# Mutating a minibinder against a bacterial ArsR-type domain

The starting design was an 85-residue minibinder directed at a bacterial protein containing an ArsR-type helix-turn-helix domain. All structures and outcomes described here are unverified predictions from a computer model, not measurements.

Target sequence: MNYEKLALILKALADSKRLKIVDILSCGTMCACDILEHFDFTQPTLSHHMKVLEKAGIVCVTKNGLWHYYALTETFVEEFNGSMQQLFSSESSCICHETSQCSPKGKTEANANG

Starting binder sequence: GRDERILRLVRELIEQVKIIKKNPKPENYRRFISIFEEAGRALGSDDPEKVFYELHDFLRKRGLKEEARELREASEVYVEYKKNQ

Predicted complex (target, then binder):
């Protein structure tokens, strides 16, 4: 697990406008001009958000003629989902790895009440 | 005012693209470039990419979606002209 890279990704996603951009791009590659139709800001502000997302490896940019086109990085969704699963399911057994139970089959009266 | 001048220039630019499509003579491209350069002066920029984005933002803010779409064709004409210089 690369915690430094994951933190960079989470910081880049911790903005409502950037989350909306990622949602829009889940439908496929889009021109900057089409993305802008979903927002009140202009191209320089979009460019800033895209630089943040690009530096985190979330989006890639290509230029066709004079226009910028953005897409989610092809491997990002699978790599990010895998990292999140590893973070939450990769329960640390380093303290109690012999007998500790983190599964629901564990039986304790305290767990039954809350 | 300034906004009326920019609106007129972008509409002239779009119309000039239609003329070029029917008759791609060098003088029609030179007229296109002349209109584009005047639009850039009105916007205070000589960067073609920035000019096209600013014209697009200008049209979008006014709800002129068809003209905003037609700017992509205008940018293709610009790129084609520069290839032939």

The binder sat on the target through its third and fourth helices. From helix 3, Phe52, Tyr53 and His56 gathered around target Trp67, while Glu49 paired with target Lys63. Further along, Asp57 lay against target Thr42, and Arg60 hydrogen-bonded to the backbone of target Leu36, Phe39 and Phe41. From helix 4, Arg72 formed a salt bridge with target Asp34, and Ser75, Tyr78 and Val79 covered target Leu66.

Each mutant was built on, and compared with, the best design so far, called the template. Mutations always refer to the binder.

## K65R, L71T and S75Y

In helix 4, Lys65 grazed target Glu37 and Leu71 grazed target Trp67, while Ser75 contacted target Leu66 and hydrogen-bonded to Trp67. With these three mutations, predicted binding came out far weaker than for the template, which was kept. The model could not place the mutant reliably. Tyrosine may have been too bulky for the serine's site, but that mutation was not tested alone.

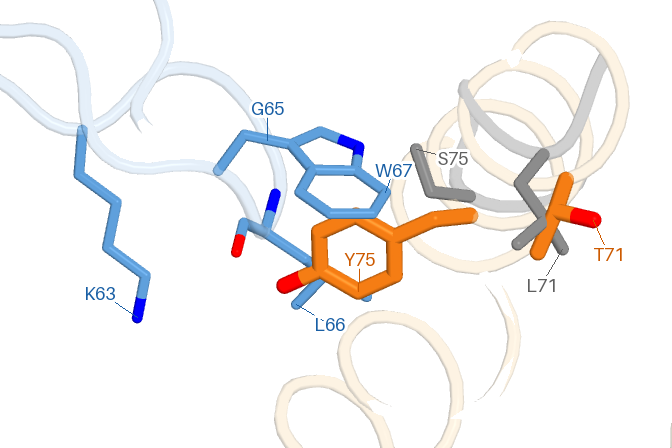
S75Y and L71T, overlaid on the template's pose near target Leu66 and Trp67, with old side chains gray, new ones orange and target residues blue. Each close-up shows one of several predicted models, with close polar atoms joined by dashes; some don't hold up in repeat predictions, and the text doesn't count them.

## L55I

Leu55, in helix 3, had no lasting contact with the target. When L55I was introduced, computed binding held about steady, and the template stayed. Isoleucine made no lasting contact either, so this conservative swap probably left the interface undisturbed.

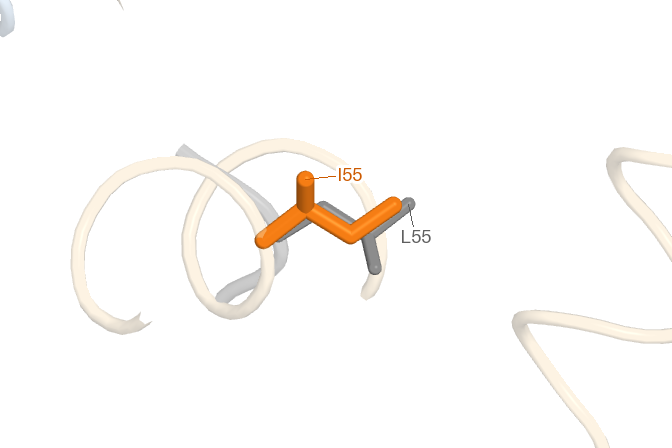
L55I, with no target residue near enough to be drawn.

## H56F

His56, in helix 3, rested against target Cys33 and Trp67. The H56F mutant was predicted to bind far better and became the template. Phenylalanine kept the Cys33 contact and traded Trp67 for target Leu36. A nonpolar ring probably suited these hydrophobic neighbours better than histidine, whose nitrogens are costly to bury without partners.

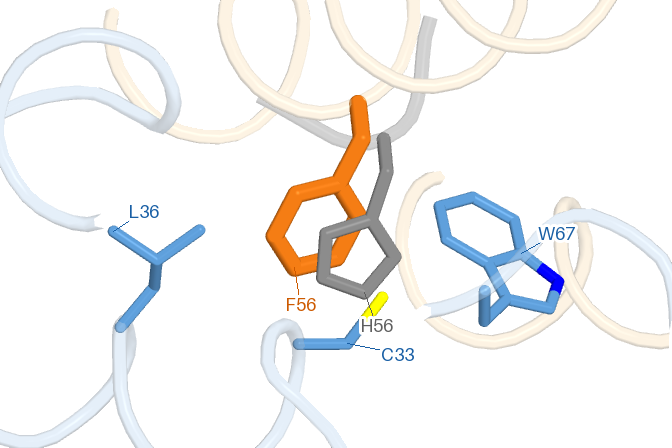
H56F beside target Cys33, Leu36 and Trp67.

## Y53F, L71M and R72L

Tyr53 touched target Ala32, Gln43 and Trp67 and hydrogen-bonded to target His68, including its backbone. Leu71 skimmed Trp67, and Arg72 contacted target Cys31 and Trp67 while pairing with Asp34. Following these mutations, the modelled complex showed severely impaired binding, and the mutant was dropped. No dependable pose emerged. Removing the tyrosine hydroxyl or the arginine charge could explain this, though the effects could not be separated.

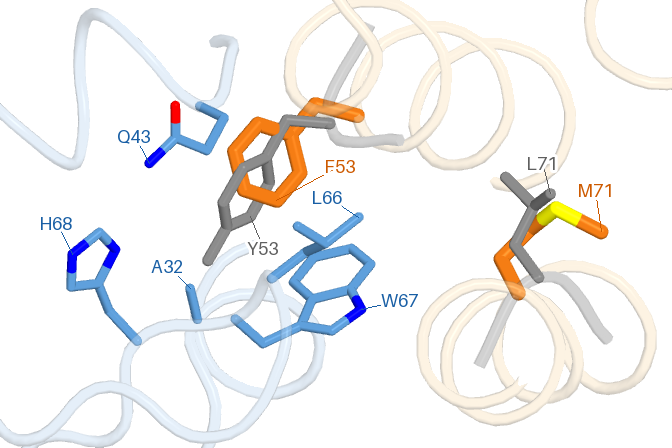
Y53F and L71M with target Ala32, Gln43, Leu66, Trp67 and His68.

## Y53E, F56Q and D57S

Along helix 3, Tyr53 bonded to target His68, Phe56 covered target Cys33 and Leu36, and Asp57 touched target Thr42 and hydrogen-bonded to the Gln43 backbone. Expected affinity after these mutations was greatly reduced, so the template remained. The mutant's placement was uncertain. Stripping aromatic rings and shortening the aspartate together probably removed too much of the binding surface.

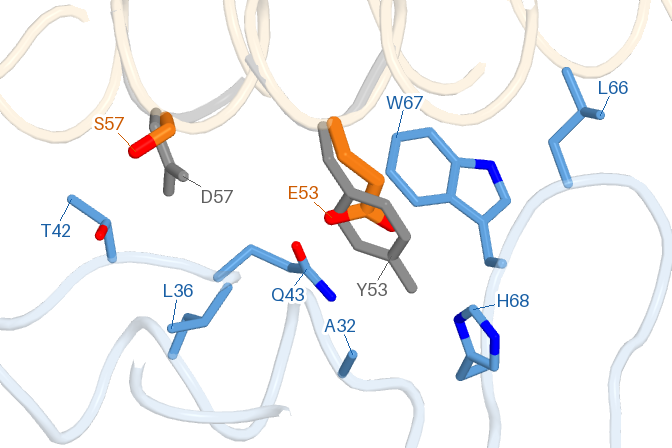
Y53E and D57S, overlaid on the template's pose near target Thr42, Gln43, Trp67 and His68.

## D57N

This mutation neutralized Asp57, the partner of target Thr42 and the Gln43 backbone, with little change in size. With D57N, modelled binding came out much weaker, and the mutant was discarded. Asparagine only brushed Thr42, and the hydrogen bond disappeared. Gln43 lies at the start of a target helix, where exposed backbone NH groups tend to favor a negative charge, which may be why an amide was a poor substitute.

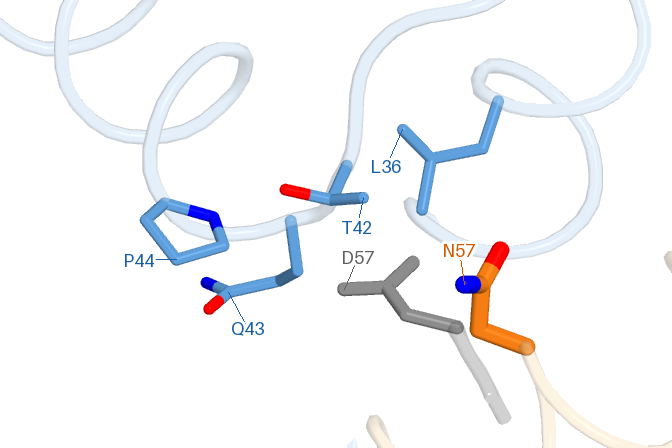
D57N near target Thr42, Gln43 and Pro44.

## E49P

Glu49, early in helix 3, formed a salt bridge with target Lys63 and a hydrogen bond with target His68. When E49P was introduced, predicted binding declined, and the template was retained. Proline lay against target Leu66 instead. It offered no polar contact to replace those lost, and its rigid ring may also have constrained the helix.

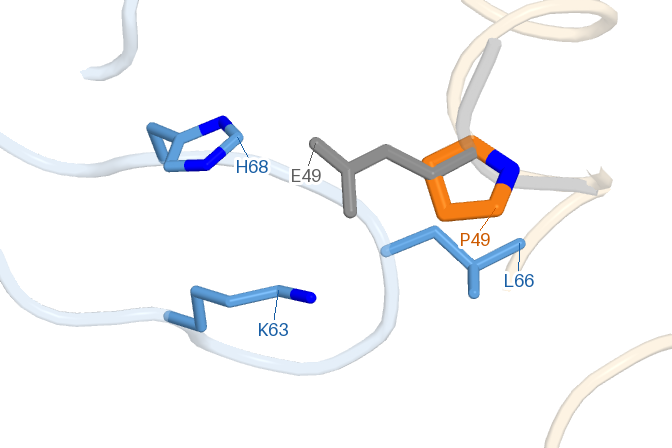
E49P with target Lys63, Leu66 and His68.

## D57T and V79R

Asp57 engaged target Thr42 and Gln43, while Val79 in helix 4 rested on target Gly65 and Leu66. The double mutant was computed to bind far worse and was set aside. The model found no convincing arrangement for it. Losing the carboxylate may have been enough, as with D57N, leaving the effect of Arg79 unknown.

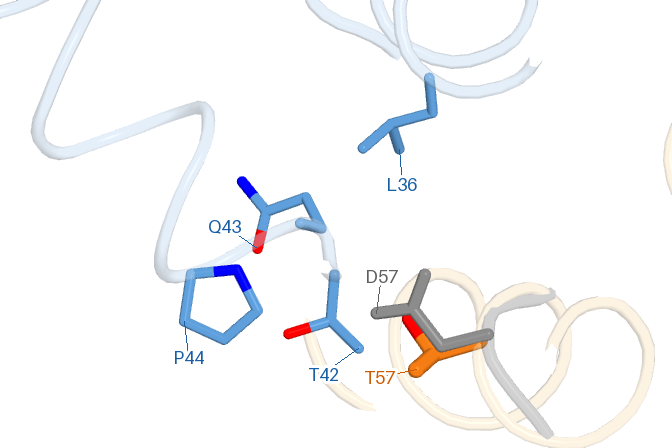
D57T, overlaid on the template's pose near target Thr42, Gln43 and Pro44.

## E49R, Y53P and Y78K

Glu49 paired with target Lys63, Tyr53 reached target Trp67 and His68, and Tyr78 lay on target Leu66. Following these mutations, the complex showed a steep fall in predicted binding, and none was kept. The pose could not be established. Charge repulsion from Lys63, a proline within helix 3 and lost aromatic packing were all plausible causes.

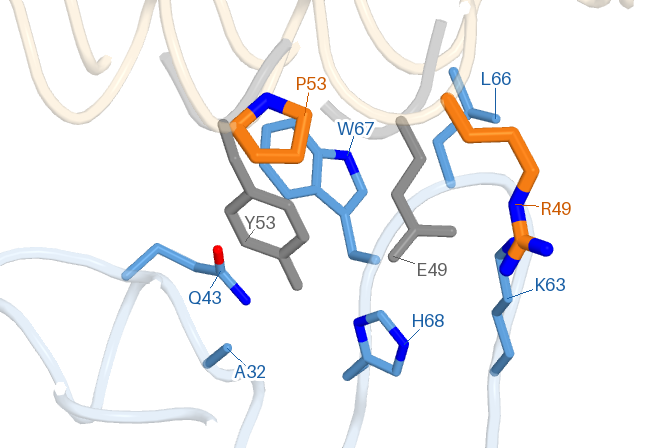
Y53P and E49R, overlaid on the template's pose near target Lys63, Trp67 and His68.

## E37D, R62N and L71I

The binder's Glu37 (helix 2) and Arg62 (helix 3) had no persistent target contacts, and Leu71 only skimmed target Trp67. Predicted affinity after these mutations improved, making this mutant the template. Ile71 now settled against Trp67, while Asp37 and Asn62 still made no steady contact. Binder Arg72 also gained target Cys33, and Val79 lost target Gly65. Closer packing around the tryptophan may have helped, but no mutation could be credited individually.

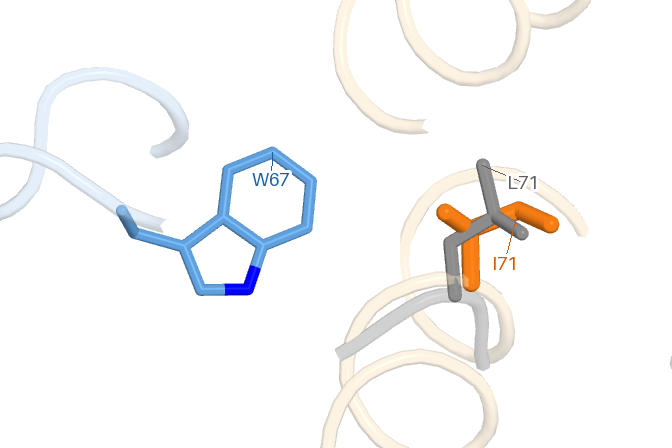
L71I beside target Trp67.

## R72S

Arg72 lay across target Cys31, Cys33 and Trp67 and formed a salt bridge with Asp34. With R72S, computed binding came out far weaker, so arginine stayed. Serine scarcely reached Trp67, although binder Val79 regained target Gly65. The site appeared to need arginine's combination of reach and positive charge.

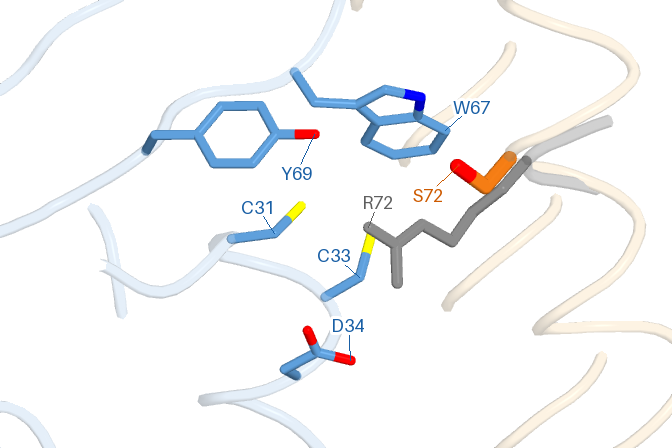
R72S with target Cys31, Cys33, Asp34 and Trp67.

## F52W

Phe52, in helix 3, sat against target Leu66 and Trp67. When F52W was introduced, modelled binding declined sharply, and the mutation was not adopted. Tryptophan touched the same residues, while target Trp67 gained contact with binder Phe56 and lost it with Ile71. These shifts did not clearly explain so large a loss, though the bigger ring may have crowded the site.

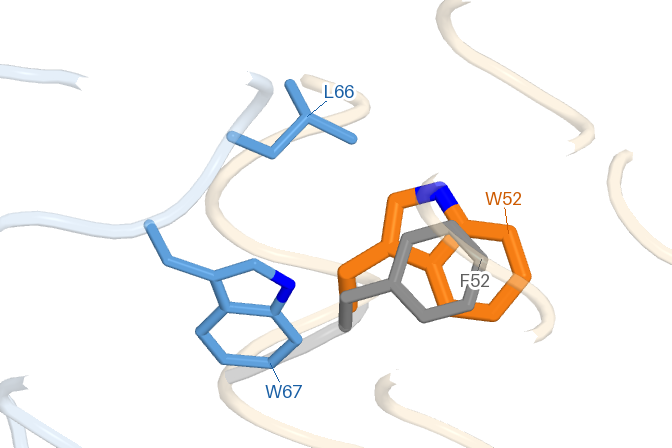
F52W against target Leu66 and Trp67.

## E49S and S75A

Glu49 paired with target Lys63 and touched His68, while Ser75 hydrogen-bonded to target Trp67. This mutant was predicted to bind better and became the template. Ser49 contacted target Leu66 and hydrogen-bonded to its backbone, and Ala75 rested on Trp67, which Ile71 no longer did. Unlike proline, serine replaced the salt bridge with another polar contact, and alanine may have suited the hydrophobic tryptophan. Their separate contributions remained unknown.

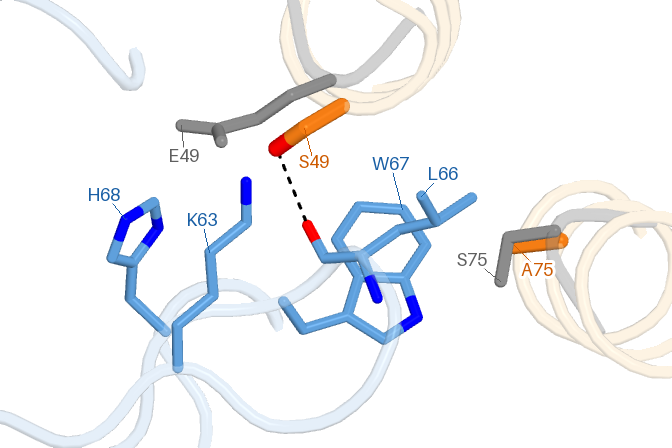
E49S and S75A with target Lys63, Leu66, Trp67 and His68.

## K61L

Lys61, late in helix 3, made no steady target contact. Following K61L, the modelled complex showed improved binding, and the mutation was carried forward. Leucine lay against target Asp40. Binder Phe56 also reached target Glu37, while Asp57 lost some packing with target Gln43. Leucine beside an acidic residue is not an obvious match, but it may have extended the packed edge of the interface.

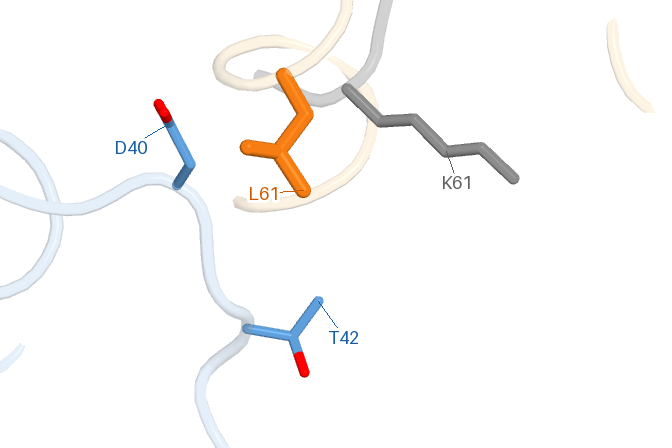
K61L near target Asp40 and Thr42.

## D57Y

Asp57 still touched target Thr42 and hydrogen-bonded to the Gln43 backbone. Computed affinity after D57Y was heavily reduced, and the template stood. Tyrosine kept Thr42 but lost the hydrogen bond. Binder Phe56 also left target Leu36 and Glu37, and Arg60 lost its bond to the Leu36 backbone. Beyond removing the charge, the bulky ring probably pushed neighbouring residues off the target.

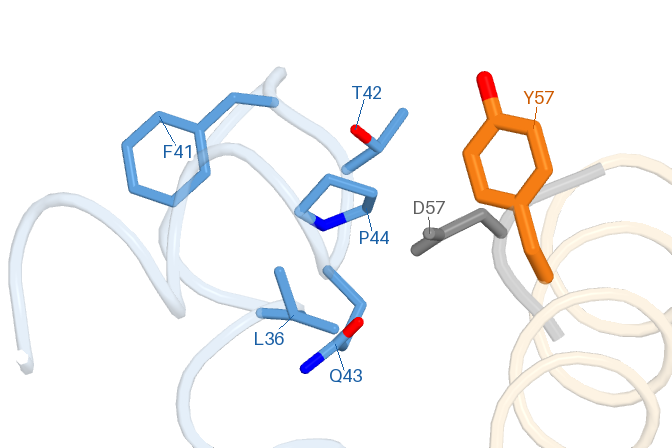
D57Y with target Leu36, Phe41, Thr42 and Gln43.

## Y53E

Tyr53 contacted target Ala32, Gln43 and Trp67 and hydrogen-bonded to His68. With Y53E alone, predicted binding came out far weaker, and tyrosine was retained. Glutamate kept Gln43 and Trp67 but lost Ala32 and His68. Binder Ser49 gained a hydrogen bond to target Lys63, but packing by Ser49, Phe56 and Arg72 thinned. The site seemed to need a ring for packing and a hydroxyl positioned to reach His68.

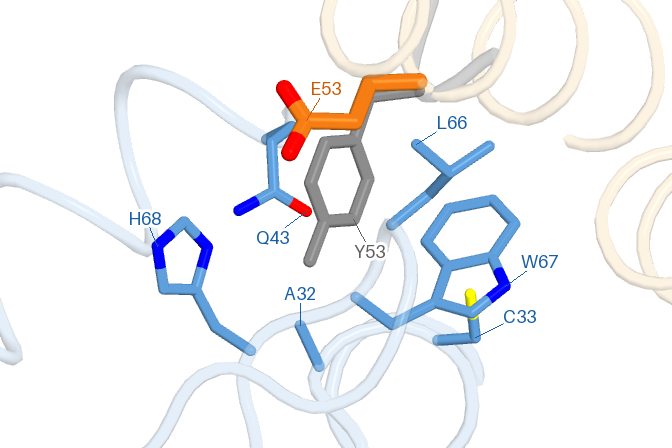
Y53E among target Ala32, Gln43, Trp67 and His68.

## The final design and what the target wants

The best design carried E37D, E49S, H56F, K61L, R62N, L71I and S75A. It had a confidently modelled interface and was predicted to bind far better than the start.

Final binder sequence: GRDERILRLVRELIEQVKIIKKNPKPENYRRFISIFDEAGRALGSDDPSKVFYELFDFLRLNGLKEEAREIREAAEVYVEYKKNQ

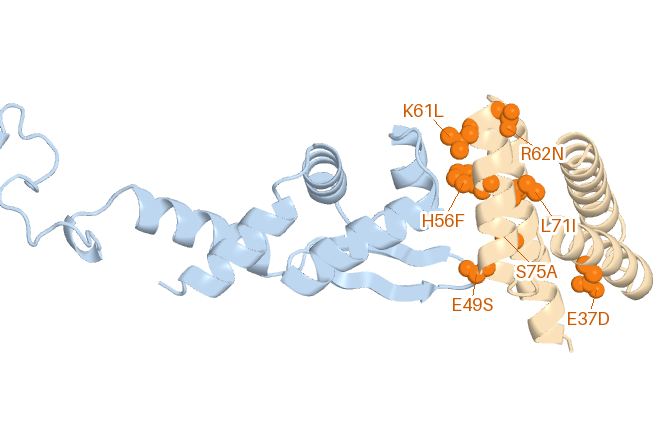
The final complex, with the target pale blue, the binder pale orange and side chains that differ from the start as orange spheres.

The predictions favored an aromatic core on helix 3: Phe52 against target Leu66 and Trp67, Tyr53 bonded to target His68, and Phe56 over target Cys33 and Leu36. Around it, they favored Asp57 at the target's Gln43 backbone, Arg72 paired with target Asp34, and Leu61 at the edge. Small side chains at binder positions 49 and 75 were favored as a pair, and Ile71 only as part of a triple mutant. Binder Arg60, Tyr78 and Val79 also contacted the target, but were never tested individually.

The predictions argued against proline at binder position 49, a larger ring at 52, glutamate at 53, neutral or bulky replacements at 57, and a short, uncharged side chain at 72.